User: The target is Snakin-1, a plant antimicrobial peptide: MKLIKVASALESPGALQPTVDCGNECSRRCADAGVQDRCLKYCGICCRLCKCVPSGTYGNKHECACYRDKLSSKGKPKCP

The starting design is an antibody Fv: VH: QVQLQESGPGLVAPSQSLSITCTVSGFSLTDDHVNWVRQPPGKGLEWLGMIHWGGNTQYNSALKSRLSISKDNSKSQVFLKMNSLHTDDTARYYCARKEPDGRTYWGQGTTVTVSS VL: DIVLTQSPASLSASVGETVTITCRASGNVFRLLAWYQQKQGKSPQLLVYYANKLFDGVPSRFSGSGSGTQYSLKINSLQPDDFGSYYCQHNFGRKTFGGGTKLEIK

How does it sit on the target?

Model: The prediction cannot place it with any certainty. All structures and binding outcomes here are computed, and none comes from a measurement. Binder residues carry H: or L: for the heavy or light chain, target residues have no prefix, and numbering runs sequentially along each chain.

User: What does H:Trp53→His do in CDR-H2?

Model: It is predicted to be beneficial, and this design becomes the incumbent, the one to beat. The Fv now has a defined position, with H:His53 against Tyr58 in a target loop. The smaller, more polar ring may fit there better, though tryptophan has no reliable contacts to compare.

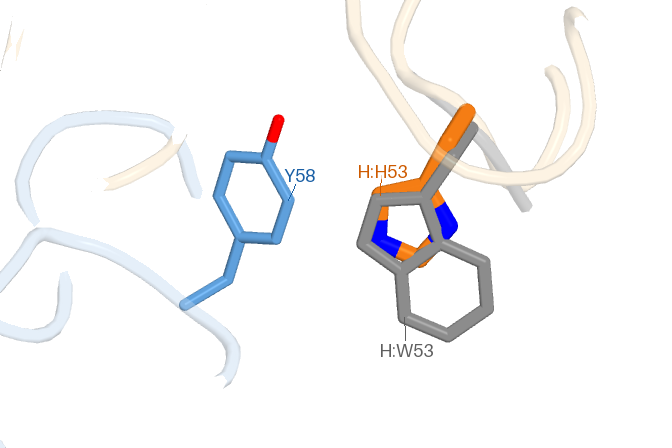
H:Trp53→His beside Tyr58, with the old side chain gray, the new one orange and the target blue. In every panel, a dashed line is a polar contact in that particular model; only those that persist from model to model count as bonds in the text.

User: What about H:His52→Asn/H:Pro100→Asn?

Model: The pair is predicted to be advantageous and is carried forward. H:His52 rested against Ala33, whereas H:Asn52 hydrogen-bonds to the Asp32 backbone. In CDR-H3, H:Asn100 keeps proline's backbone bond with Thr57 and its contact with Tyr58. It also touches Gly56 and hydrogen-bonds to the Thr57 side chain and the backbones of Thr57 and Tyr58. Amides both donate and accept hydrogen bonds, which plausibly suits these loops, but this round cannot divide the credit.

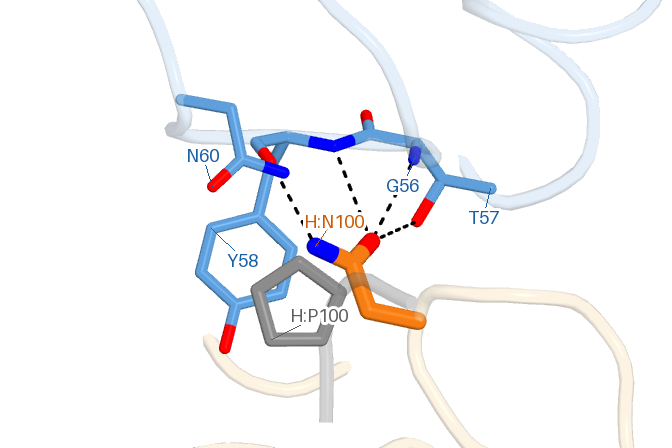
H:Pro100→Asn with Gly56, Thr57, Tyr58 and Asn60.

User: How does H:Asn100→Leu/L:Phe30→Thr fare?

Model: It is predicted to be severely damaging, so the incumbent stays. Leucine still touches Tyr58, but the hydrogen bonds made by H:Asn100 are gone. In CDR-L1, threonine meets Asn24 and Ser27 on a target helix, where phenylalanine met Gly23 and Ser27. The lost bonds are a likely cause, although either substitution could contribute.

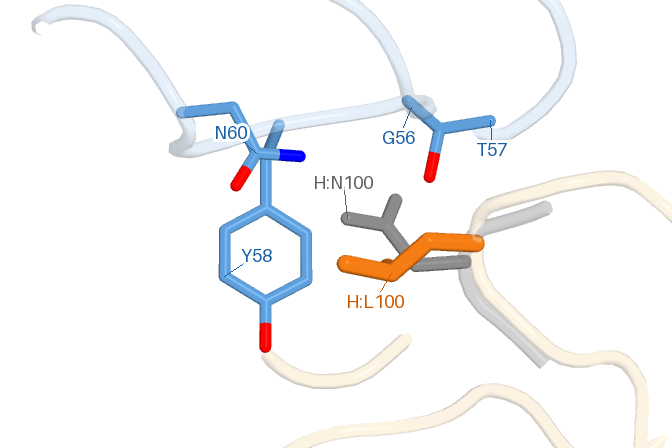
H:Asn100→Leu beside Gly56, Thr57, Tyr58 and Asn60.

User: And H:His53→Arg?

Model: This is predicted to be deleterious and is dropped. Arginine lies against Tyr58 as histidine did, but H:His33 loses its own contact with that tyrosine. A long, charged side chain may disturb how its neighbours gather around the ring.

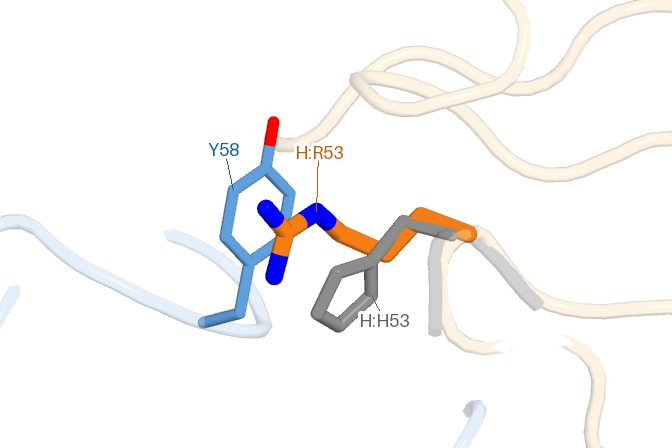
H:His53→Arg next to Tyr58.

User: What happens with H:His53→Asp?

Model: Aspartate is predicted to be strongly deleterious, and histidine stays. The short carboxylate only grazes Tyr58. H:His33 and H:Asn100 both give up hydrogen bonding to parts of Thr57, and H:Lys98 no longer presses against Asp32. New bonds elsewhere, including one from H:Asp32 to Tyr58, apparently do not compensate.

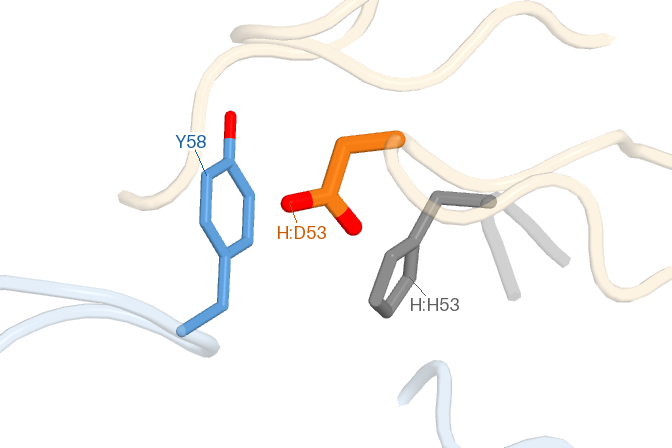
H:His53→Asp with Tyr58.

User: What comes of H:Asn52→Phe/L:Phe92→Tyr?

Model: Together they are predicted to be highly damaging, and neither is kept. The incumbent has H:Asn52 bonded to the Asp32 backbone and L:Phe92, in CDR-L3, against Ser27 and Leu40. The variant cannot be placed reliably. Phenylalanine lacks the amide for that bond, which may matter, but the added hydroxyl at L:92 cannot be cleared of blame.

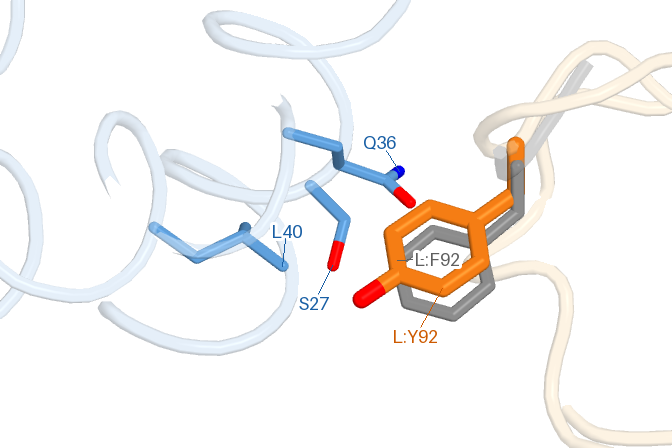
L:Phe92→Tyr with Ser27, Gln36 and Leu40, the variant superimposed on the earlier design's pose.

User: How about H:Asn100→Ser?

Model: It is predicted to be very damaging, so asparagine remains. Serine touches Tyr58 but loses Gly56 and the hydrogen bonds to the loop. Farther away, L:Phe30 leaves Gly23 and L:Leu32 leaves Ser27. Polarity alone seems insufficient here, and the reach and geometry of the amide probably count.

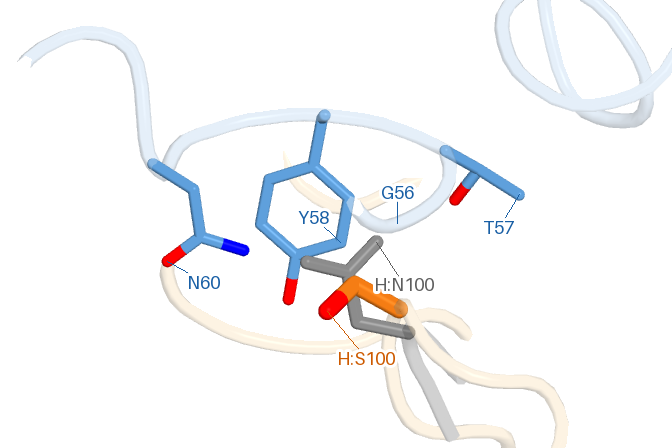
H:Asn100→Ser near Gly56, Thr57, Tyr58 and Asn60.

User: What does L:Phe92→Ala do?

Model: It is predicted to be advantageous, giving a new incumbent. The ring's contacts with Ser27 and Leu40 disappear, and alanine makes no consistent contact of its own. Elsewhere, H:Gln58 gains a hydrogen bond to the Ala31 backbone and L:Tyr50 settles against Arg28, while H:Asn100 loses its backbone-to-backbone bond with Thr57. Removing bulk may let the surrounding loops seat better.

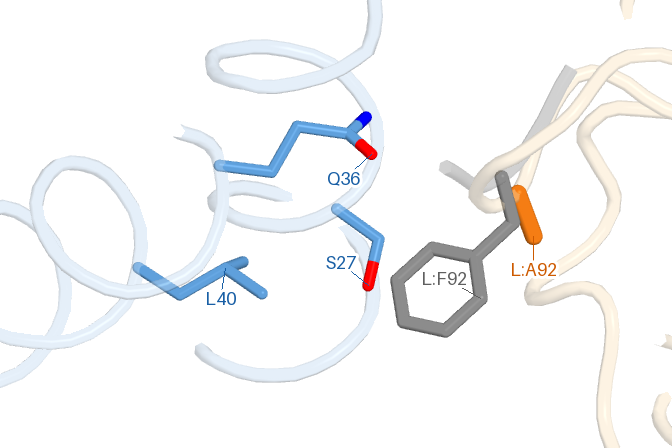
L:Phe92→Ala with Ser27, Gln36 and Leu40.

User: And H:His53→Phe?

Model: Phenylalanine is predicted to be strongly deleterious and is set aside. It meets Tyr58 as histidine does, and the only contact lost is between L:Tyr50 and Arg28. That hardly explains so large an effect, though histidine's smaller ring or its nitrogens may matter.

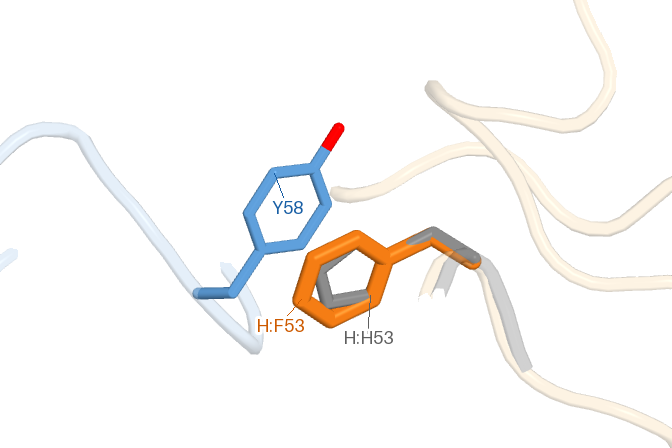
H:His53→Phe beside Tyr58, the old binder superimposed on the new pose.

User: What is the outcome of H:Asp31→Tyr/L:Leu32→Tyr?

Model: This pair is predicted to be severely damaging, leaving the incumbent in place. The bond from H:31 to Tyr58 survives, since it uses the binder's backbone. At L:32, leucine lay against Ser27 and Arg28, while tyrosine shifts to Arg28 and Ala31, and L:Tyr50 loses Arg28. Crowding at the helix is plausible, but neither substitution is tested alone.

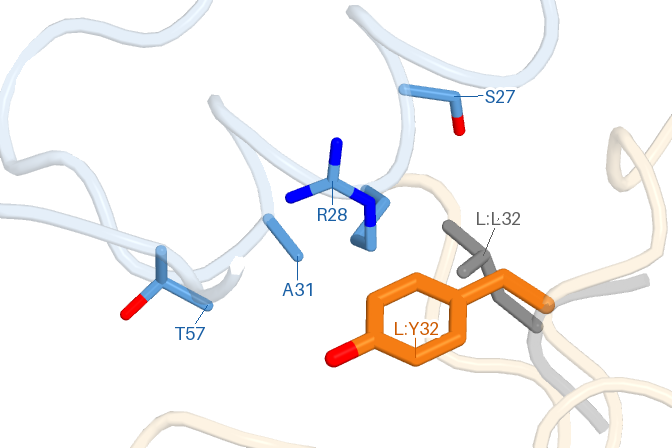
L:Leu32→Tyr with Ser27, Arg28, Ala31 and Thr57.

User: How does H:His53→Val/L:Gly93→Tyr compare?

Model: It is predicted to be deleterious and is not adopted. Valine maintains contact with Tyr58, and the new tyrosine leans on Gln36, which glycine only brushed. However, packing is lost between H:Asn56 and Gly34, H:Lys98 and Asp32, and L:Phe30 and Gly23. The local gain seems to come at the expense of the wider fit.

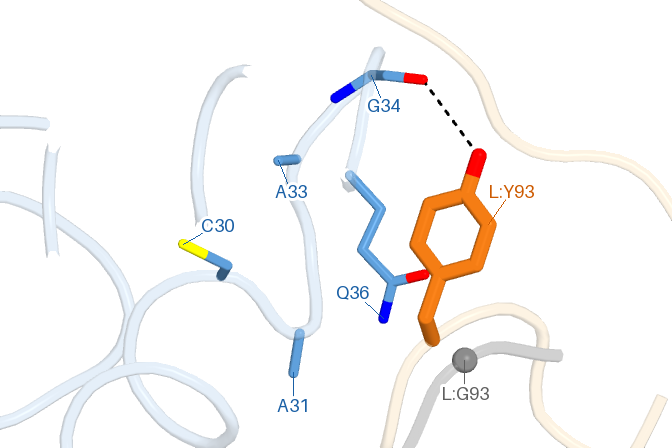
L:Gly93→Tyr with Cys30, Ala31, Ala33, Gly34 and Gln36.

User: What about H:His33→Asn/L:Phe30→Leu?

Model: The combination is predicted to be damaging, so both are discarded. In CDR-H1, H:His33 spanned the target's loops, touching Asp32 and Tyr58 and hydrogen-bonding to Thr57. Asparagine bonds only to Asp32, and the salt bridge from H:Lys98 to Asp32 breaks. Leucine at L:30 retains Asn24 and Ser27 but loses Gly23. Either smaller side chain may cover too little surface.

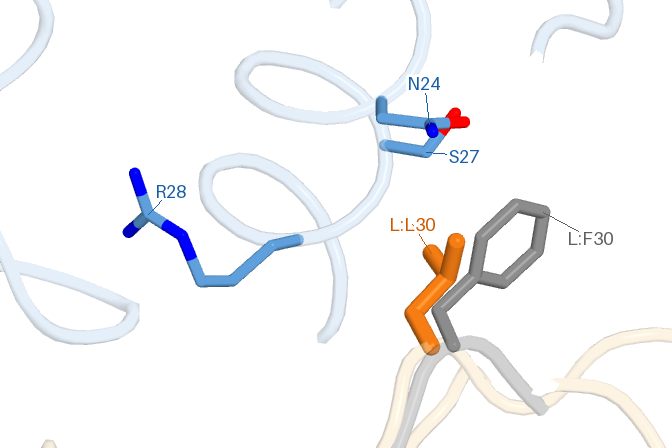
L:Phe30→Leu with Asn24, Ser27 and Arg28, the old binder superimposed on the new pose.

User: What follows from H:Lys98→Arg/L:Leu32→Val?

Model: This round is predicted to be beneficial, and both substitutions join the incumbent. Arginine preserves the salt bridge to Asp32, though without lysine's packing against it. Valine touches Ser27 and Arg28 just as leucine did, and H:Asn100 regains its backbone-to-backbone bond with Thr57. These conservative changes may refine the fit, but their separate effects are unknown.

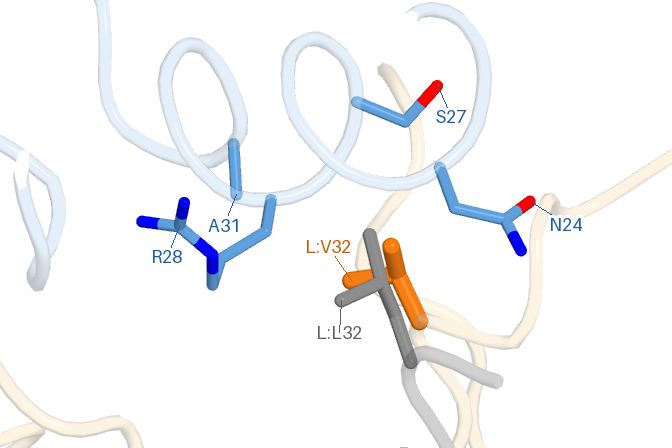
L:Leu32→Val with Asn24, Ser27, Arg28 and Ala31.

User: And H:Arg98→Tyr/L:Arg31→Tyr?

Model: It is predicted to be highly deleterious, and the arginines stay. H:Arg98 paired with Asp32, whereas L:Arg31 merely skimmed Asn24. Neither tyrosine holds a lasting contact, and the Fv sits differently on the target. Losing the charge pair is the likelier cause, though it is not isolated.

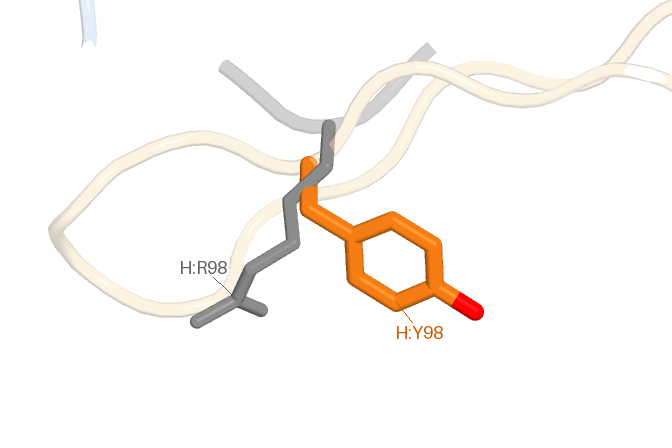
H:Arg98→Tyr, the old binder superimposed on the new pose, with no target residue near enough to draw.

User: What does H:Asn100→Pro do?

Model: Restoring the starting residue is predicted to be severely damaging, so asparagine is retained. The Fv no longer has a dependable placement. Proline's side chain cannot supply asparagine's hydrogen bonds to Thr57 and Tyr58, which probably contributes. An earlier incumbent did find a position with proline here, so the surrounding residues seem to matter too.

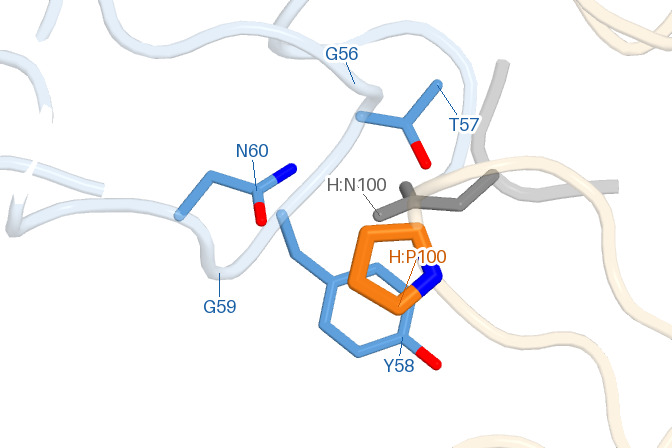
H:Asn100→Pro with Gly56, Thr57, Tyr58, Gly59 and Asn60.

User: How does H:Thr30→Ile fare?

Model: It is predicted to be neutral, and the incumbent is unchanged. Both side chains lie at the fringe of the interface and scarcely reach Tyr58, so exchanging a hydroxyl for more hydrocarbon presumably has little to act on.

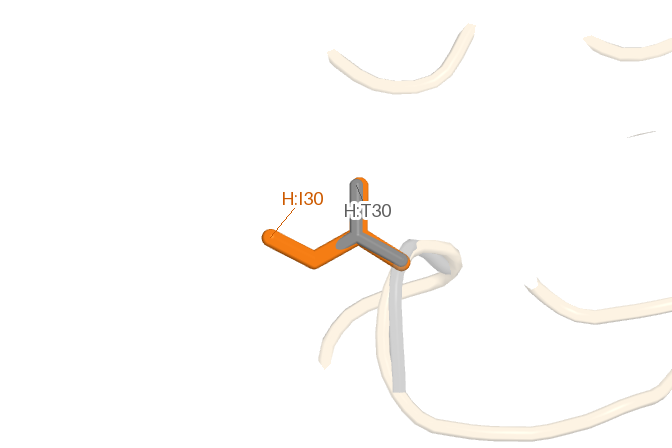
H:Thr30→Ile, with no target residue near enough to draw.

User: What about H:Asn56→Ser?

Model: Serine is predicted to be tolerated, with no clear gain, so it is not carried forward. Asparagine in CDR-H2 rests on Gly34, and the shorter serine hardly reaches it. That contact appears to contribute little by itself.

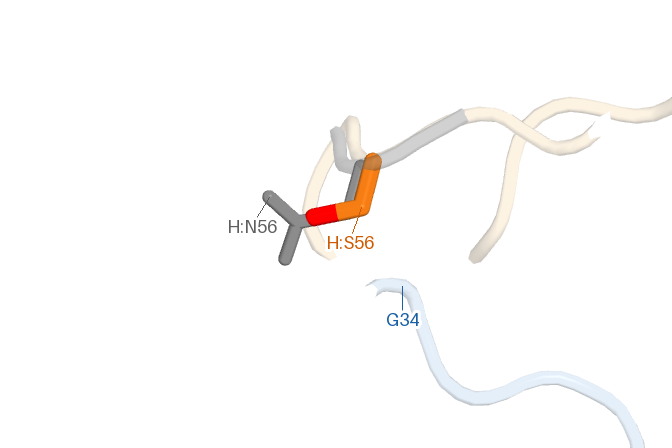
H:Asn56→Ser beside Gly34.

User: And L:Lys95→Met?

Model: This substitution is predicted to be strongly deleterious, and lysine stays. From CDR-L3, L:Lys95 forms a salt bridge with Asp32 and hydrogen-bonds to the Ala31 backbone. With methionine, the prediction finds no trustworthy arrangement. Methionine is similar in length but uncharged, which points to lysine's ammonium group as the important part.

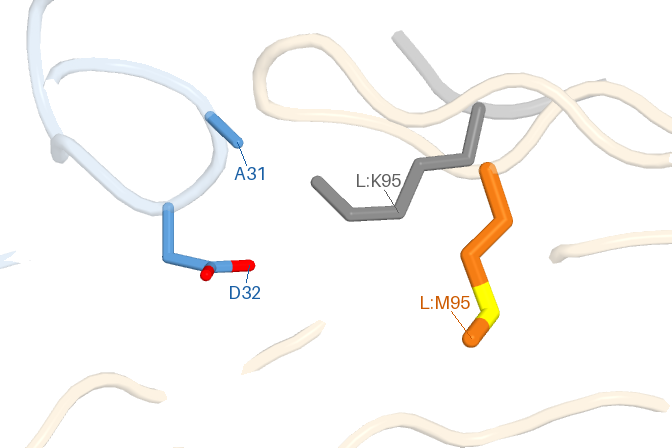
L:Lys95→Met with Ala31 and Asp32, the variant superimposed on the earlier design's pose.

User: Which design comes out best overall?

Model: It is the incumbent from the H:Lys98→Arg/L:Leu32→Val round: VH: QVQLQESGPGLVAPSQSLSITCTVSGFSLTDDHVNWVRQPPGKGLEWLGMINHGGNTQYNSALKSRLSISKDNSKSQVFLKMNSLHTDDTARYYCARRENDGRTYWGQGTTVTVSS VL: DIVLTQSPASLSASVGETVTITCRASGNVFRVLAWYQQKQGKSPQLLVYYANKLFDGVPSRFSGSGSGTQYSLKINSLQPDDFGSYYCQHNAGRKTFGGGTKLEIK

It carries H:His52→Asn/H:Trp53→His/H:Lys98→Arg/H:Pro100→Asn/L:Leu32→Val/L:Phe92→Ala. It is predicted to be far better than the start, and its interface is modelled with confidence.

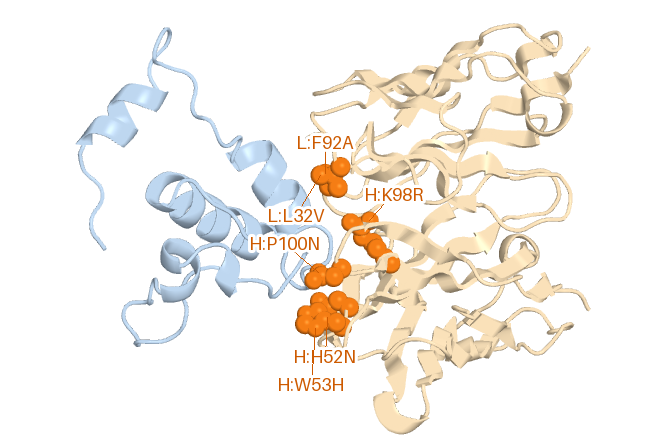
The whole final complex, with the target pale blue, the binder pale orange and the side chains that differ from the start as orange spheres.

User: What does this target want from a binder?

Model: The predictions favor positive charge around Asp32, supplied by H:Arg98 and L:Lys95, with the amides of H:Asn52 and H:Gln58 bonding to the backbone from Ala31 to Ala33. On the loop from Gly56 to Tyr58, they favor asparagine at H:100 for its hydrogen bonds, along with histidines at H:33 and H:53. Along the helix from Gly23 to Arg28, the preferred set is aromatic L:Phe30 and L:Tyr50 with a compact aliphatic residue at L:32, while alanine is favored over phenylalanine at L:92.

They argue against removing either positive charge, replacing H:Asn100, or exchanging H:His53 for a charged residue or a larger ring. New aromatics at H:52, L:32 and L:93 also look unfavorable, though each appears only alongside another substitution. H:30 and H:56 accept the changes tried without predicted gain. Overall, the predictions favor well-placed polar groups over added bulk.